# Fitting a helical minibinder to ATP synthase subunit delta

The site on ATP synthase subunit delta from Betaproteobacteria is a mostly helical surface where alanines, valines and a phenylalanine lie among acidic and polar groups. A binder has to cover the nonpolar parts without burying a charge or a hydrogen-bonding group that lacks a partner. Here a 63-residue minibinder approaches it with two helices. All complexes are modeled, and every binding outcome is a prediction drawn from them.

Target sequence: MAELTTVARPYGEAVFRAAVEAGSVAAFGDALFVLGATADDPQAAALLGNPKVTVTEKVAVLSAPAGALAMPVANLLTMLIESGKASLLPFIAEHFAKLQREHEGVVKATITSAMVLSDADKVGLVEALGRKYGKRVEAVVVVDAELIGGARVQIGDDVIHASVRDTLDQMKQALTA

Starting binder: DILELAISITRNILDRFEDAFEEAEEDGNGGGDFLERIENAIPLLEKILRKFERREDDDSDDD

The two are predicted to dock like this:
């Protein structure tokens, strides 16, 4: 048991590095959480120990509760099943969650908008980004009149396009009242 | 078969998550990262189960 925690640590660290590079730490953590619970299921454990079941079938069954997996997570699952180490998944997930908690901090977002954003719009976007990414977000707004079609948010490696119509409606209301 | 096993495992995980979440609510201790992950996972597991069970059957989803 203590040996399993120690053995799982390098796998958790490797997949965490992949999550950081992909900019998807929360999504990786959620997937690993479900995979860890799946590996503890008695029926899943029996499947993993059955030599007549192919690696492909084992992967399909264990990944099913988590839905679509990011490629580094799917590769990790496959490798663990191939090497007979899927029982590490709960410990890998726990270590990943620890690394995720330690990694949480202020993340900077650049909001590029075709129009000036009100303070309320900026606060709303920051709050929505914080909920989506599980981090405290500090935003810098850049107005770019050449931008067609609303706003663009860059946060880490992610780029998000926001609807322009709600922003324009707010501007029109302010100007015509 | 493989599909039936995937369904059974997914249902077991959903049941365990629902039980853990319900116990935490009774204790008034509904915060924390672990319980937040459970709360987010339950609706997804339910959706996955509904996709599997549409193929069949006289299984009904109830408590």
């Amino acid at each position: 048991m203590a040996e399993l925690t120690t053995v799982a640590r390098p796998y958790g660290e490797a997949v965490f590095r992949a999550a950081v590079e992909a900019g998807s730490v929360a999504a990786f953590g959620d997937a690993l959480f479900v995979l860890g619970a799946t590996a503890d299921d008695p029926q899943a454990a029996a499947l993993l120990g059955n030599p007549k079941v192919t690696v492909t079938e084992k992967v399909a069954v264990l990944s099913a509760p988590a839905g679509a997996l990011a490629m580094p997570v799917a590769n990790l699952l496959t490798m663990l099943i191939e090497s007979g180490k899927a029982s590490l998944l709960p410990f890998i997930a726990e270590h990943f969650a620890k690394l995720q908690r330690e990694h949480e901090g202020v993340v900077k977002a650049t909001i590029t908008s075709a129009m000036v954003l009100s303070d309320a719009d900026k606060v709303g976007l920051v709050e929505a980004l914080g909920r989506k990414y599980g981090k405290r977000v500090e935003a810098v707004v850049v107005v770019d009149a050449e931008l067609i079609g609303g706003a663009r948010v860059q946060i880490g490696d992610d780029v998000i396009h926001a609807s322009v119509r709600d922003t324009l409606d707010q501007m029109k209301q302010a100007l015509t009242a | 078969d493989i599909l039936e096993l995937a369904i059974s495992i997914t249902r077991n995980i959903l049941d365990r998550f629902e039980d853990a979440f319900e116990e935490a609510e009774e204790d008034g201790n509904g915060g924390g990262d672990f319980l937040e992950r459970i709360e987010n996972a339950i609706p997804l597991l339910e959706k996955i189960l509904r996709k599997f069970e549409r193929r069949e059957d006289d299984d009904s989803d109830d408590d």

Each mutant is compared with the template, the best design up to that point. Substitutions are always in the binder.

## Contacts around the target's Pro65 and Phe33

The first mutant changes Leu44 to Ile, on helix 2, where the leucine has no persistent contact with the target. Carrying Ile44, the binder probably binds no differently, and the template stays. The isoleucine only grazes the target's Ala66, apparently too little to matter.

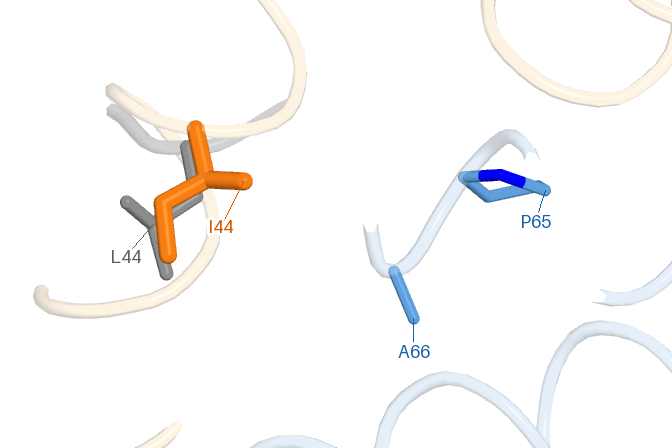
Leu44 to Ile overlaid near target Pro65 and Ala66, with the old side chain gray, the new one orange and target residues blue. Here and below, any dashes link polar atoms that lie close in one sampled model; the text goes by what most predictions agree on, which may be fewer bonds.

The next mutant combines Ile2 to Ala, Ile13 to Pro and Ile48 to Val. On helix 1, Ile2 touches target Glu57 and Val61, and Ile13 touches Ala37, Thr38 and Pro65; Ile48, on helix 2, also meets Pro65. The model indicates severely impaired binding, with no reliable placement of the binder. Proline within a helix removes a backbone hydrogen bond and is a plausible cause, but the substitutions cannot be separated.

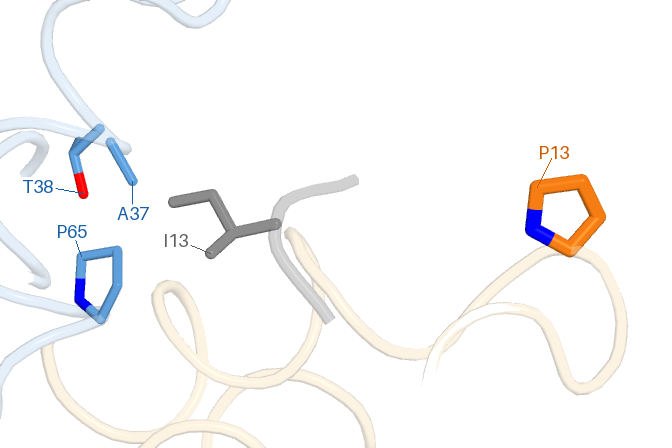
Ile13 to Pro, laid onto the template's pose beside target Ala37, Thr38 and Pro65.

Phe17 to Ile replaces a helix 1 ring that rests on the target's Phe33 and Ala37. This substitution is predicted to compromise affinity and is dropped. The binder's position becomes uncertain, which suggests that a shorter, branched hydrocarbon cannot stand in for the flat aromatic face.

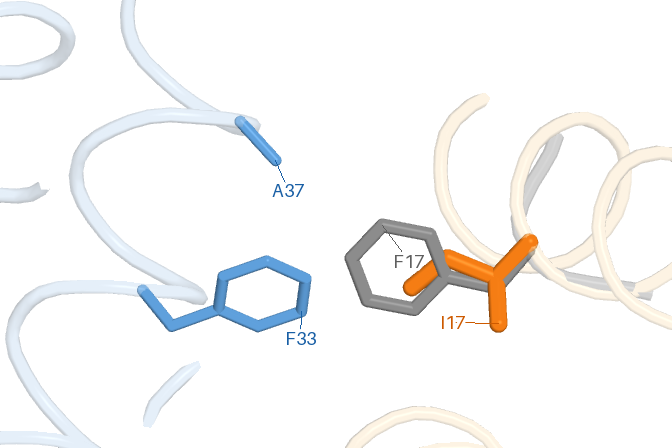
Phe17 to Ile, laid onto the template's pose beside target Phe33 and Ala37.

Ile48 to Ala trims a side chain that lies against the target's Pro65. Once it is made, the modeled interaction is strengthened, and this mutant becomes the template. Alanine still reaches Pro65, and binder Asp33 gains contact with target Arg101. A small, helix-favoring residue may let helix 2 settle more comfortably on the surface.

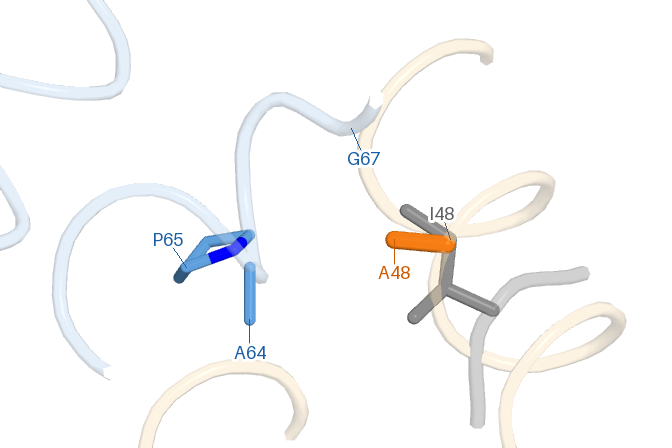
Ile48 to Ala with target Ala64, Pro65 and Gly67.

Phe17 to Lys puts a charged chain in place of the ring on target Phe33 and Ala37. When it is introduced into the template, predicted binding is greatly weakened. No dependable complex emerges, probably because lysine both gives up aromatic packing and brings a charge to a nonpolar patch.

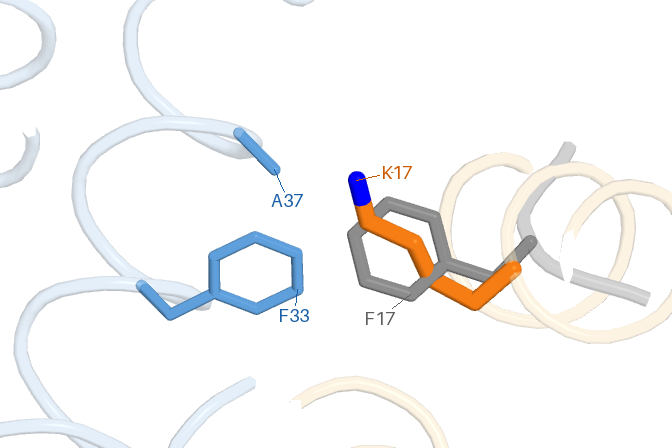
Phe17 to Lys with target Phe33 and Ala37.

Leu44 to Ile returns on the Ala48 template, where the leucine now touches target Asp30. Carrying Ile44, the binder is probably stronger, and the substitution is kept. Isoleucine holds Asp30 and also packs against the target's Ala66. Since the same change was neutral earlier, its value seems to depend on the shortened residue one helical turn away.

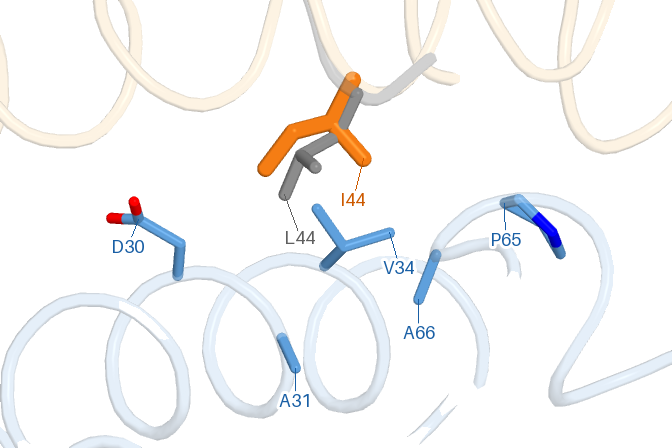
Leu44 to Ile among target Asp30, Val34, Pro65 and Ala66.

## The helix 1 face and its neighbors on helix 2

Ala6 to Gln lengthens a helix 1 residue that just brushes target Val61 and Ala64. The model indicates improved binding, and Gln6 joins the template. Glutamine lies along target Ala60, Val61 and Ala64 and hydrogen-bonds to the backbone of Ala60. It likely helps by filling unused space while finding a partner for its amide.

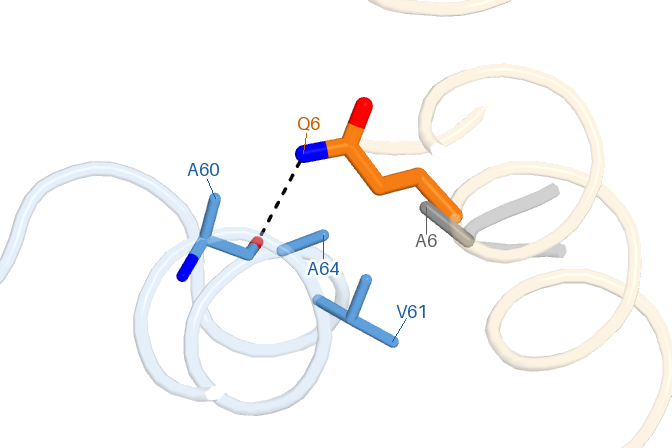
Ala6 to Gln with target Ala60, Val61 and Ala64.

Phe17 to Lys is now made with Gln6 and Ile44 in place, the ring still covering target Phe33 and Ala37. The substitution is predicted to compromise affinity, though less drastically than before. Lysine keeps contact with Phe33 but loses Ala37. The improved contacts elsewhere may hold the complex together without making up for the ring.

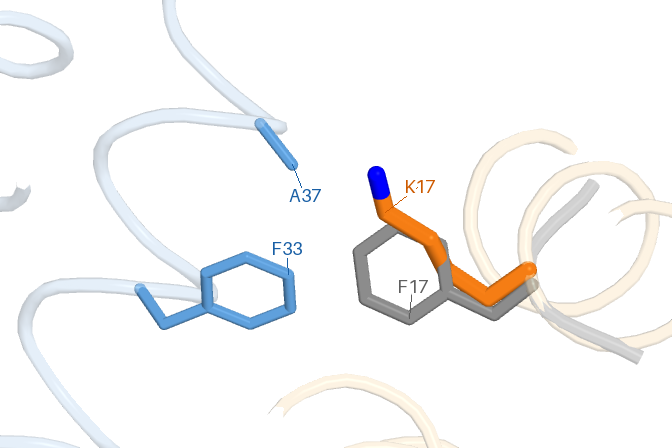
Phe17 to Lys overlaid beside target Phe33 and Ala37.

Leu45 to Ile alters a helix 2 residue that sits on the target's Pro65. Once it is made, the predicted interaction is preserved, so Leu45 stays. Isoleucine turns to target Val34 instead, while binder Ile13 loses target Ala37. The result looks like an even exchange of nonpolar contacts.

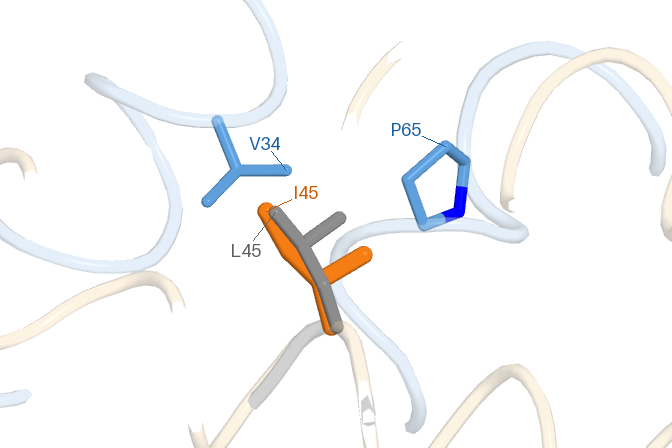
Leu45 to Ile overlaid near target Val34 and Pro65.

Ser8 to Leu removes a helix 1 hydroxyl that hydrogen-bonds to target Gln43. When it enters the template, modeled binding is essentially unchanged, and it is not retained. Leucine packs against Gln43, so the hydrogen bond appears either replaceable or of little value.

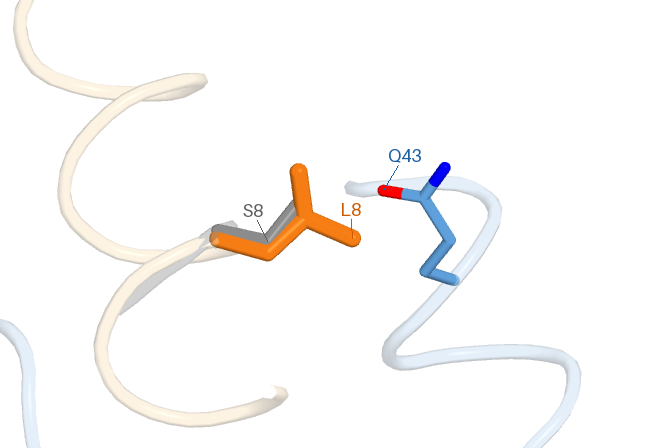
Ser8 to Leu with target Gln43.

## The polar rim and the packing beside it

Asp33 to Trp replaces a helix 2 residue that forms a salt bridge with target Arg101. Carrying Trp33, the binder is probably no stronger or weaker, and Asp33 remains. Tryptophan spreads over target Ala97, Gln100, Arg101, Val106 and Glu138, with a backbone hydrogen bond to Glu138. Binder Arg37 also moves away from the like-charged Arg101 and pairs with target Asp30. These gains may merely offset the lost salt bridge; a broader footprint does not guarantee an improvement.

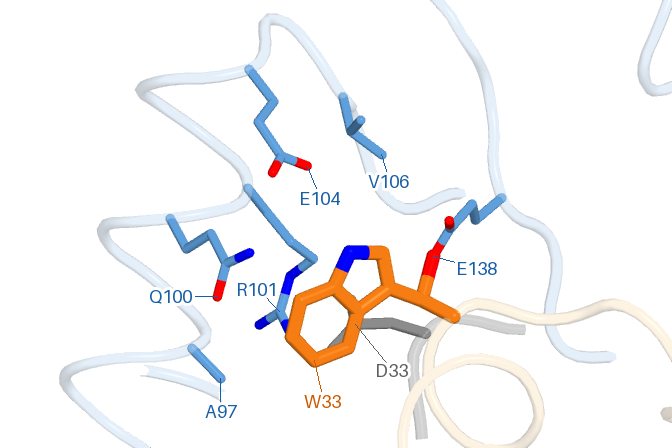
Asp33 to Trp overlaid near target Ala97, Gln100, Arg101, Val106 and Glu138.

Leu45 to Thr makes the residue on target Pro65 smaller and more polar. The model indicates unaltered binding, and the template stands. Threonine keeps the contact and hydrogen-bonds to the proline's backbone, while binder Phe17 gains target Val34 and binder Ile13 loses target Ala37. The position seems to accept either hydrocarbon or a satisfied hydroxyl.

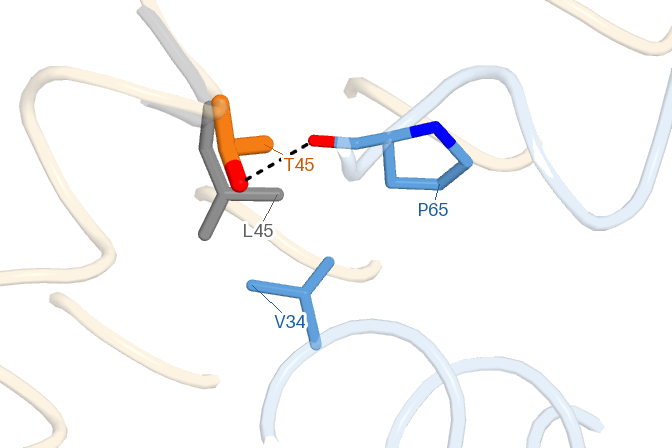
Leu45 to Thr with target Val34 and Pro65.

Leu5 to Glu, Ile13 to Lys and Phe34 to Leu come together. Leu5 touches target Val61, Ile13 spans Ala37, Thr38 and Pro65, and Phe34 on helix 2 meets the target's Phe33. The combination is predicted to compromise affinity severely, and the model cannot place the binder with confidence. Adding charges to the nonpolar face is a likely problem, although the lost ring could also contribute.

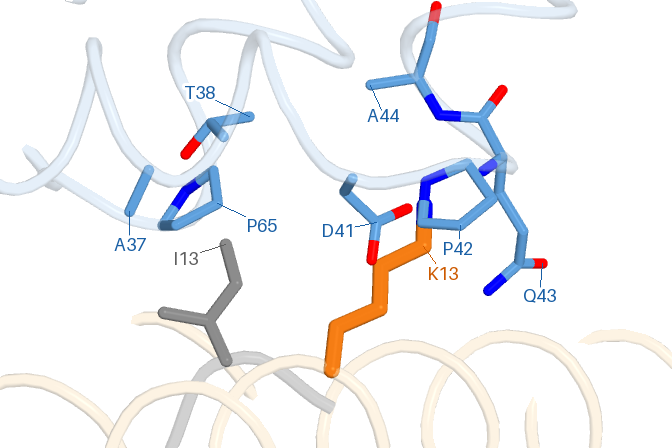
Ile13 to Lys, laid onto the template's pose near target Ala37, Thr38, Asp41 and Pro65.

Ile38 to Val shortens another helix 2 contact with the target's Phe33. Once it is made, the computed interaction is preserved, and Ile38 stays. Valine still reaches the ring, so the extra carbon appears dispensable.

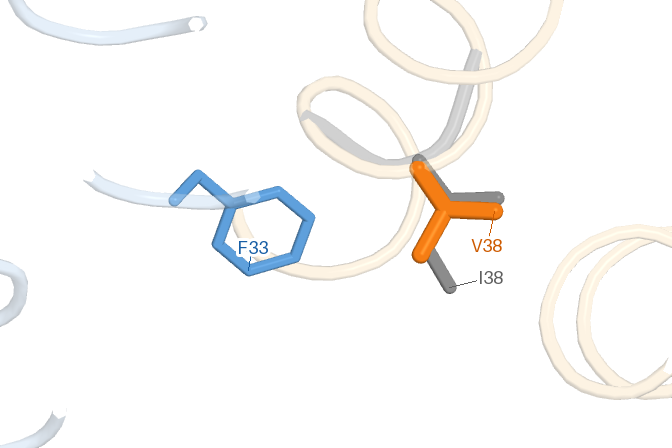
Ile38 to Val overlaid beside target Phe33.

## Side chains facing the target's Gln43

Ile9 to Phe enlarges a helix 1 residue set against target Asp41, Gln43 and Ala44. When it is introduced, predicted binding is weakened, and the mutant is set aside. The ring reaches target Thr38 and Val61 and keeps Gln43 and Ala44, while binder Arg16 gains a salt bridge to target Asp41. However, binder Ser8 loses its bond to Gln43 and binder Ala48 leaves Pro65. The added bulk may shift the whole binder out of its fit.

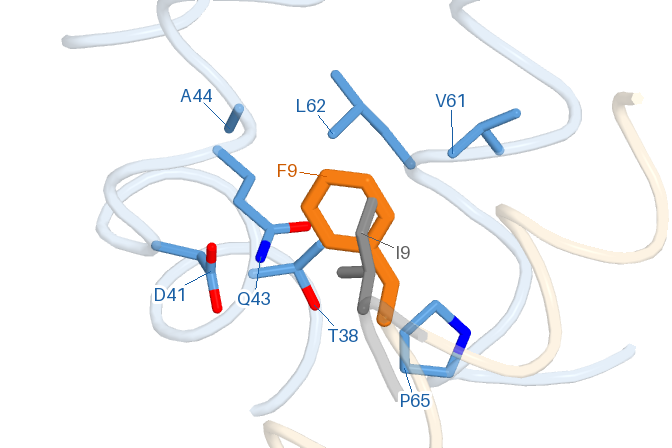
Ile9 to Phe among target Thr38, Asp41, Gln43, Ala44 and Val61.

Ser8 to Ala deletes the hydroxyl bonded to target Gln43. Carrying Ala8, the binder probably binds as well as the template, which is unchanged. Alanine hardly reaches Gln43. Together with the leucine result, this suggests that the hydrogen bond contributes little, perhaps because water can substitute for it.

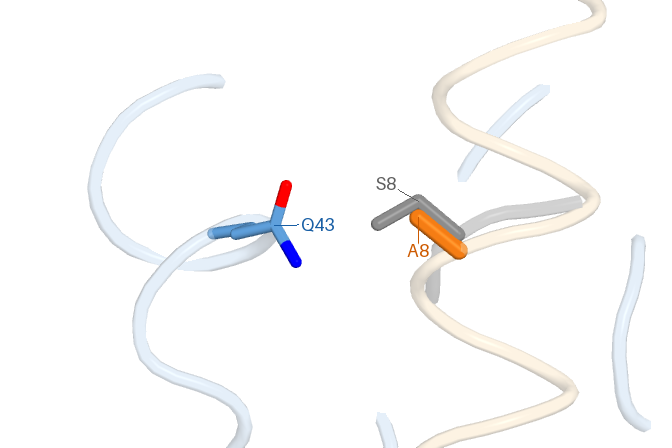
Ser8 to Ala with target Gln43.

## Helix 2 over the target's Phe33, and the tip of helix 1

Phe34 to Val, Ala41 to Ile and Leu45 to His are made together on helix 2. Phe34 and Ala41 both touch target Phe33, and Leu45 touches Pro65. The model indicates greatly impaired binding. Binder Val34 has no lasting target contact, whereas Ile41 presses on target Asp30, Phe33 and Val34. His45 meets target Val34 and Pro65, bonding to the proline's backbone, and binder Ile13 and Ile44 lose target Ala37 and Asp30, respectively. Ring loss and crowding are both plausible, but neither is isolated.

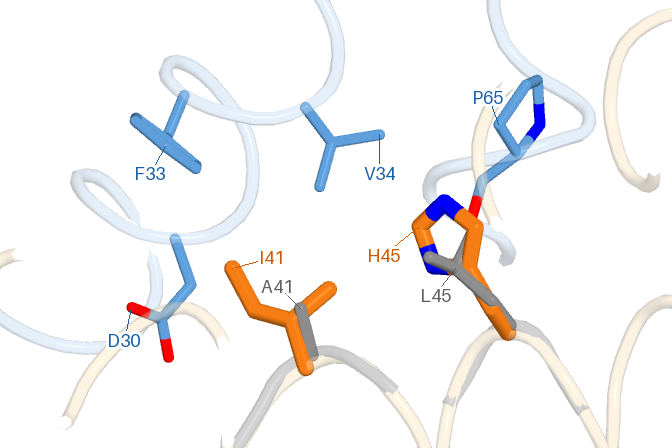
Ala41 to Ile and Leu45 to His overlaid near target Asp30, Phe33, Val34 and Pro65.

Another mutant joins Gly32 to Thr, Ile38 to Leu and Leu45 to Ile. Gly32 lies in a loop without stable target contact, Ile38 touches target Phe33, and Leu45 touches Pro65. The combination is predicted to boost affinity and becomes the template. Thr32 stays clear of the target, Leu38 keeps Phe33, and Ile45 moves to target Val34. Binder Phe17 also gains that valine, and binder Arg37 forms a salt bridge with target Glu94. Ile45 alone was neutral, so the gain presumably needs at least one of the other substitutions.

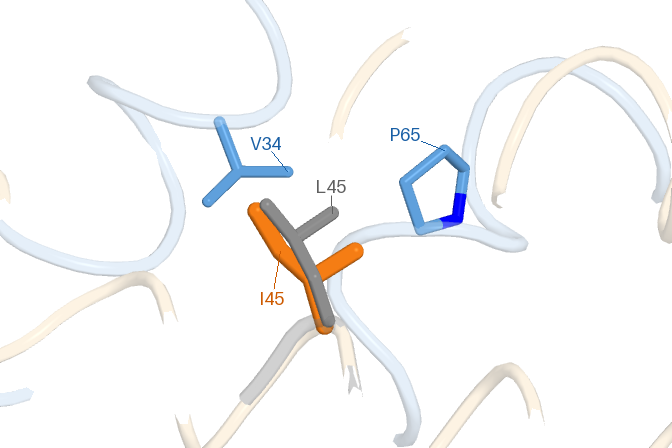
Leu45 to Ile with target Val34 and Pro65.

Ile2 to Leu changes the branching of a helix 1 residue on target Glu57 and Val61. Once it is made, the predicted interaction is preserved, and Ile2 stays. Leucine keeps both contacts, and binder Leu5 picks up target Gln43 and Leu47 with no clear benefit. Either isomer seems to suit this end of the helix.

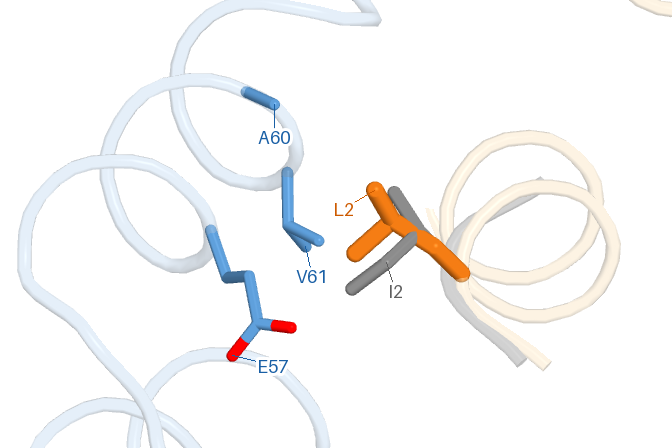
Ile2 to Leu with target Glu57, Ala60 and Val61.

## The whole interface

The best design carries Gln6, Thr32, Leu38, Ile44, Ile45 and Ala48. It is predicted to bind far better than the starting binder, with a confidently modeled interface.

Final binder: DILELQISITRNILDRFEDAFEEAEEDGNGGTDFLERLENAIPIIEKALRKFERREDDDSDDD

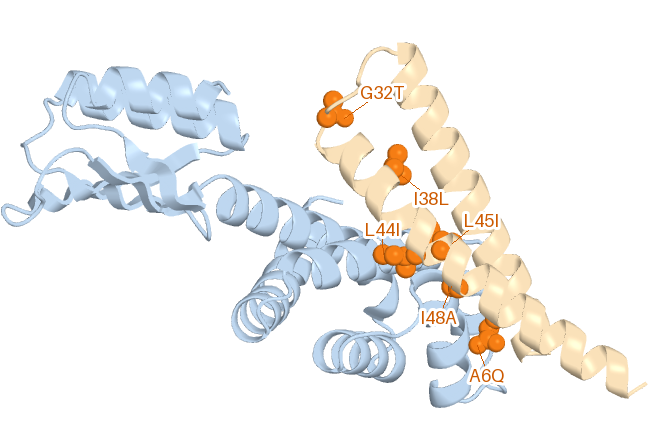
The final complex, with the target pale blue, the binder pale orange and side chains that differ from the start as orange spheres.

The predictions favor a nonpolar face over the target's Phe33, Val34, Ala37 and Pro65. On the binder, this means an aromatic ring at position 17, with Phe34, Leu38 and Ala41 also meeting target Phe33 and Ile13 bridging toward Pro65. Support for Ile13, Phe34 and Ala41 is less direct, since they are changed only in combinations.

Size matters in both directions. The models prefer a small residue at binder position 48, isoleucine beside it at 44, and isoleucine over phenylalanine at 9. At position 6 they favor glutamine, long enough to cover target Val61 and Ala64 and bond to the Ala60 backbone. Binder positions 2, 8, 33 and 45 accept the single substitutions tried, as does 38 with valine.

The predictions argue against losing the ring at 17 or adding bulk at 9 and, more tentatively, against proline within helix 1 or new charges on its nonpolar face. Extra contacts alone bring no assured gain, and a neutral substitution can become useful once its neighbors change.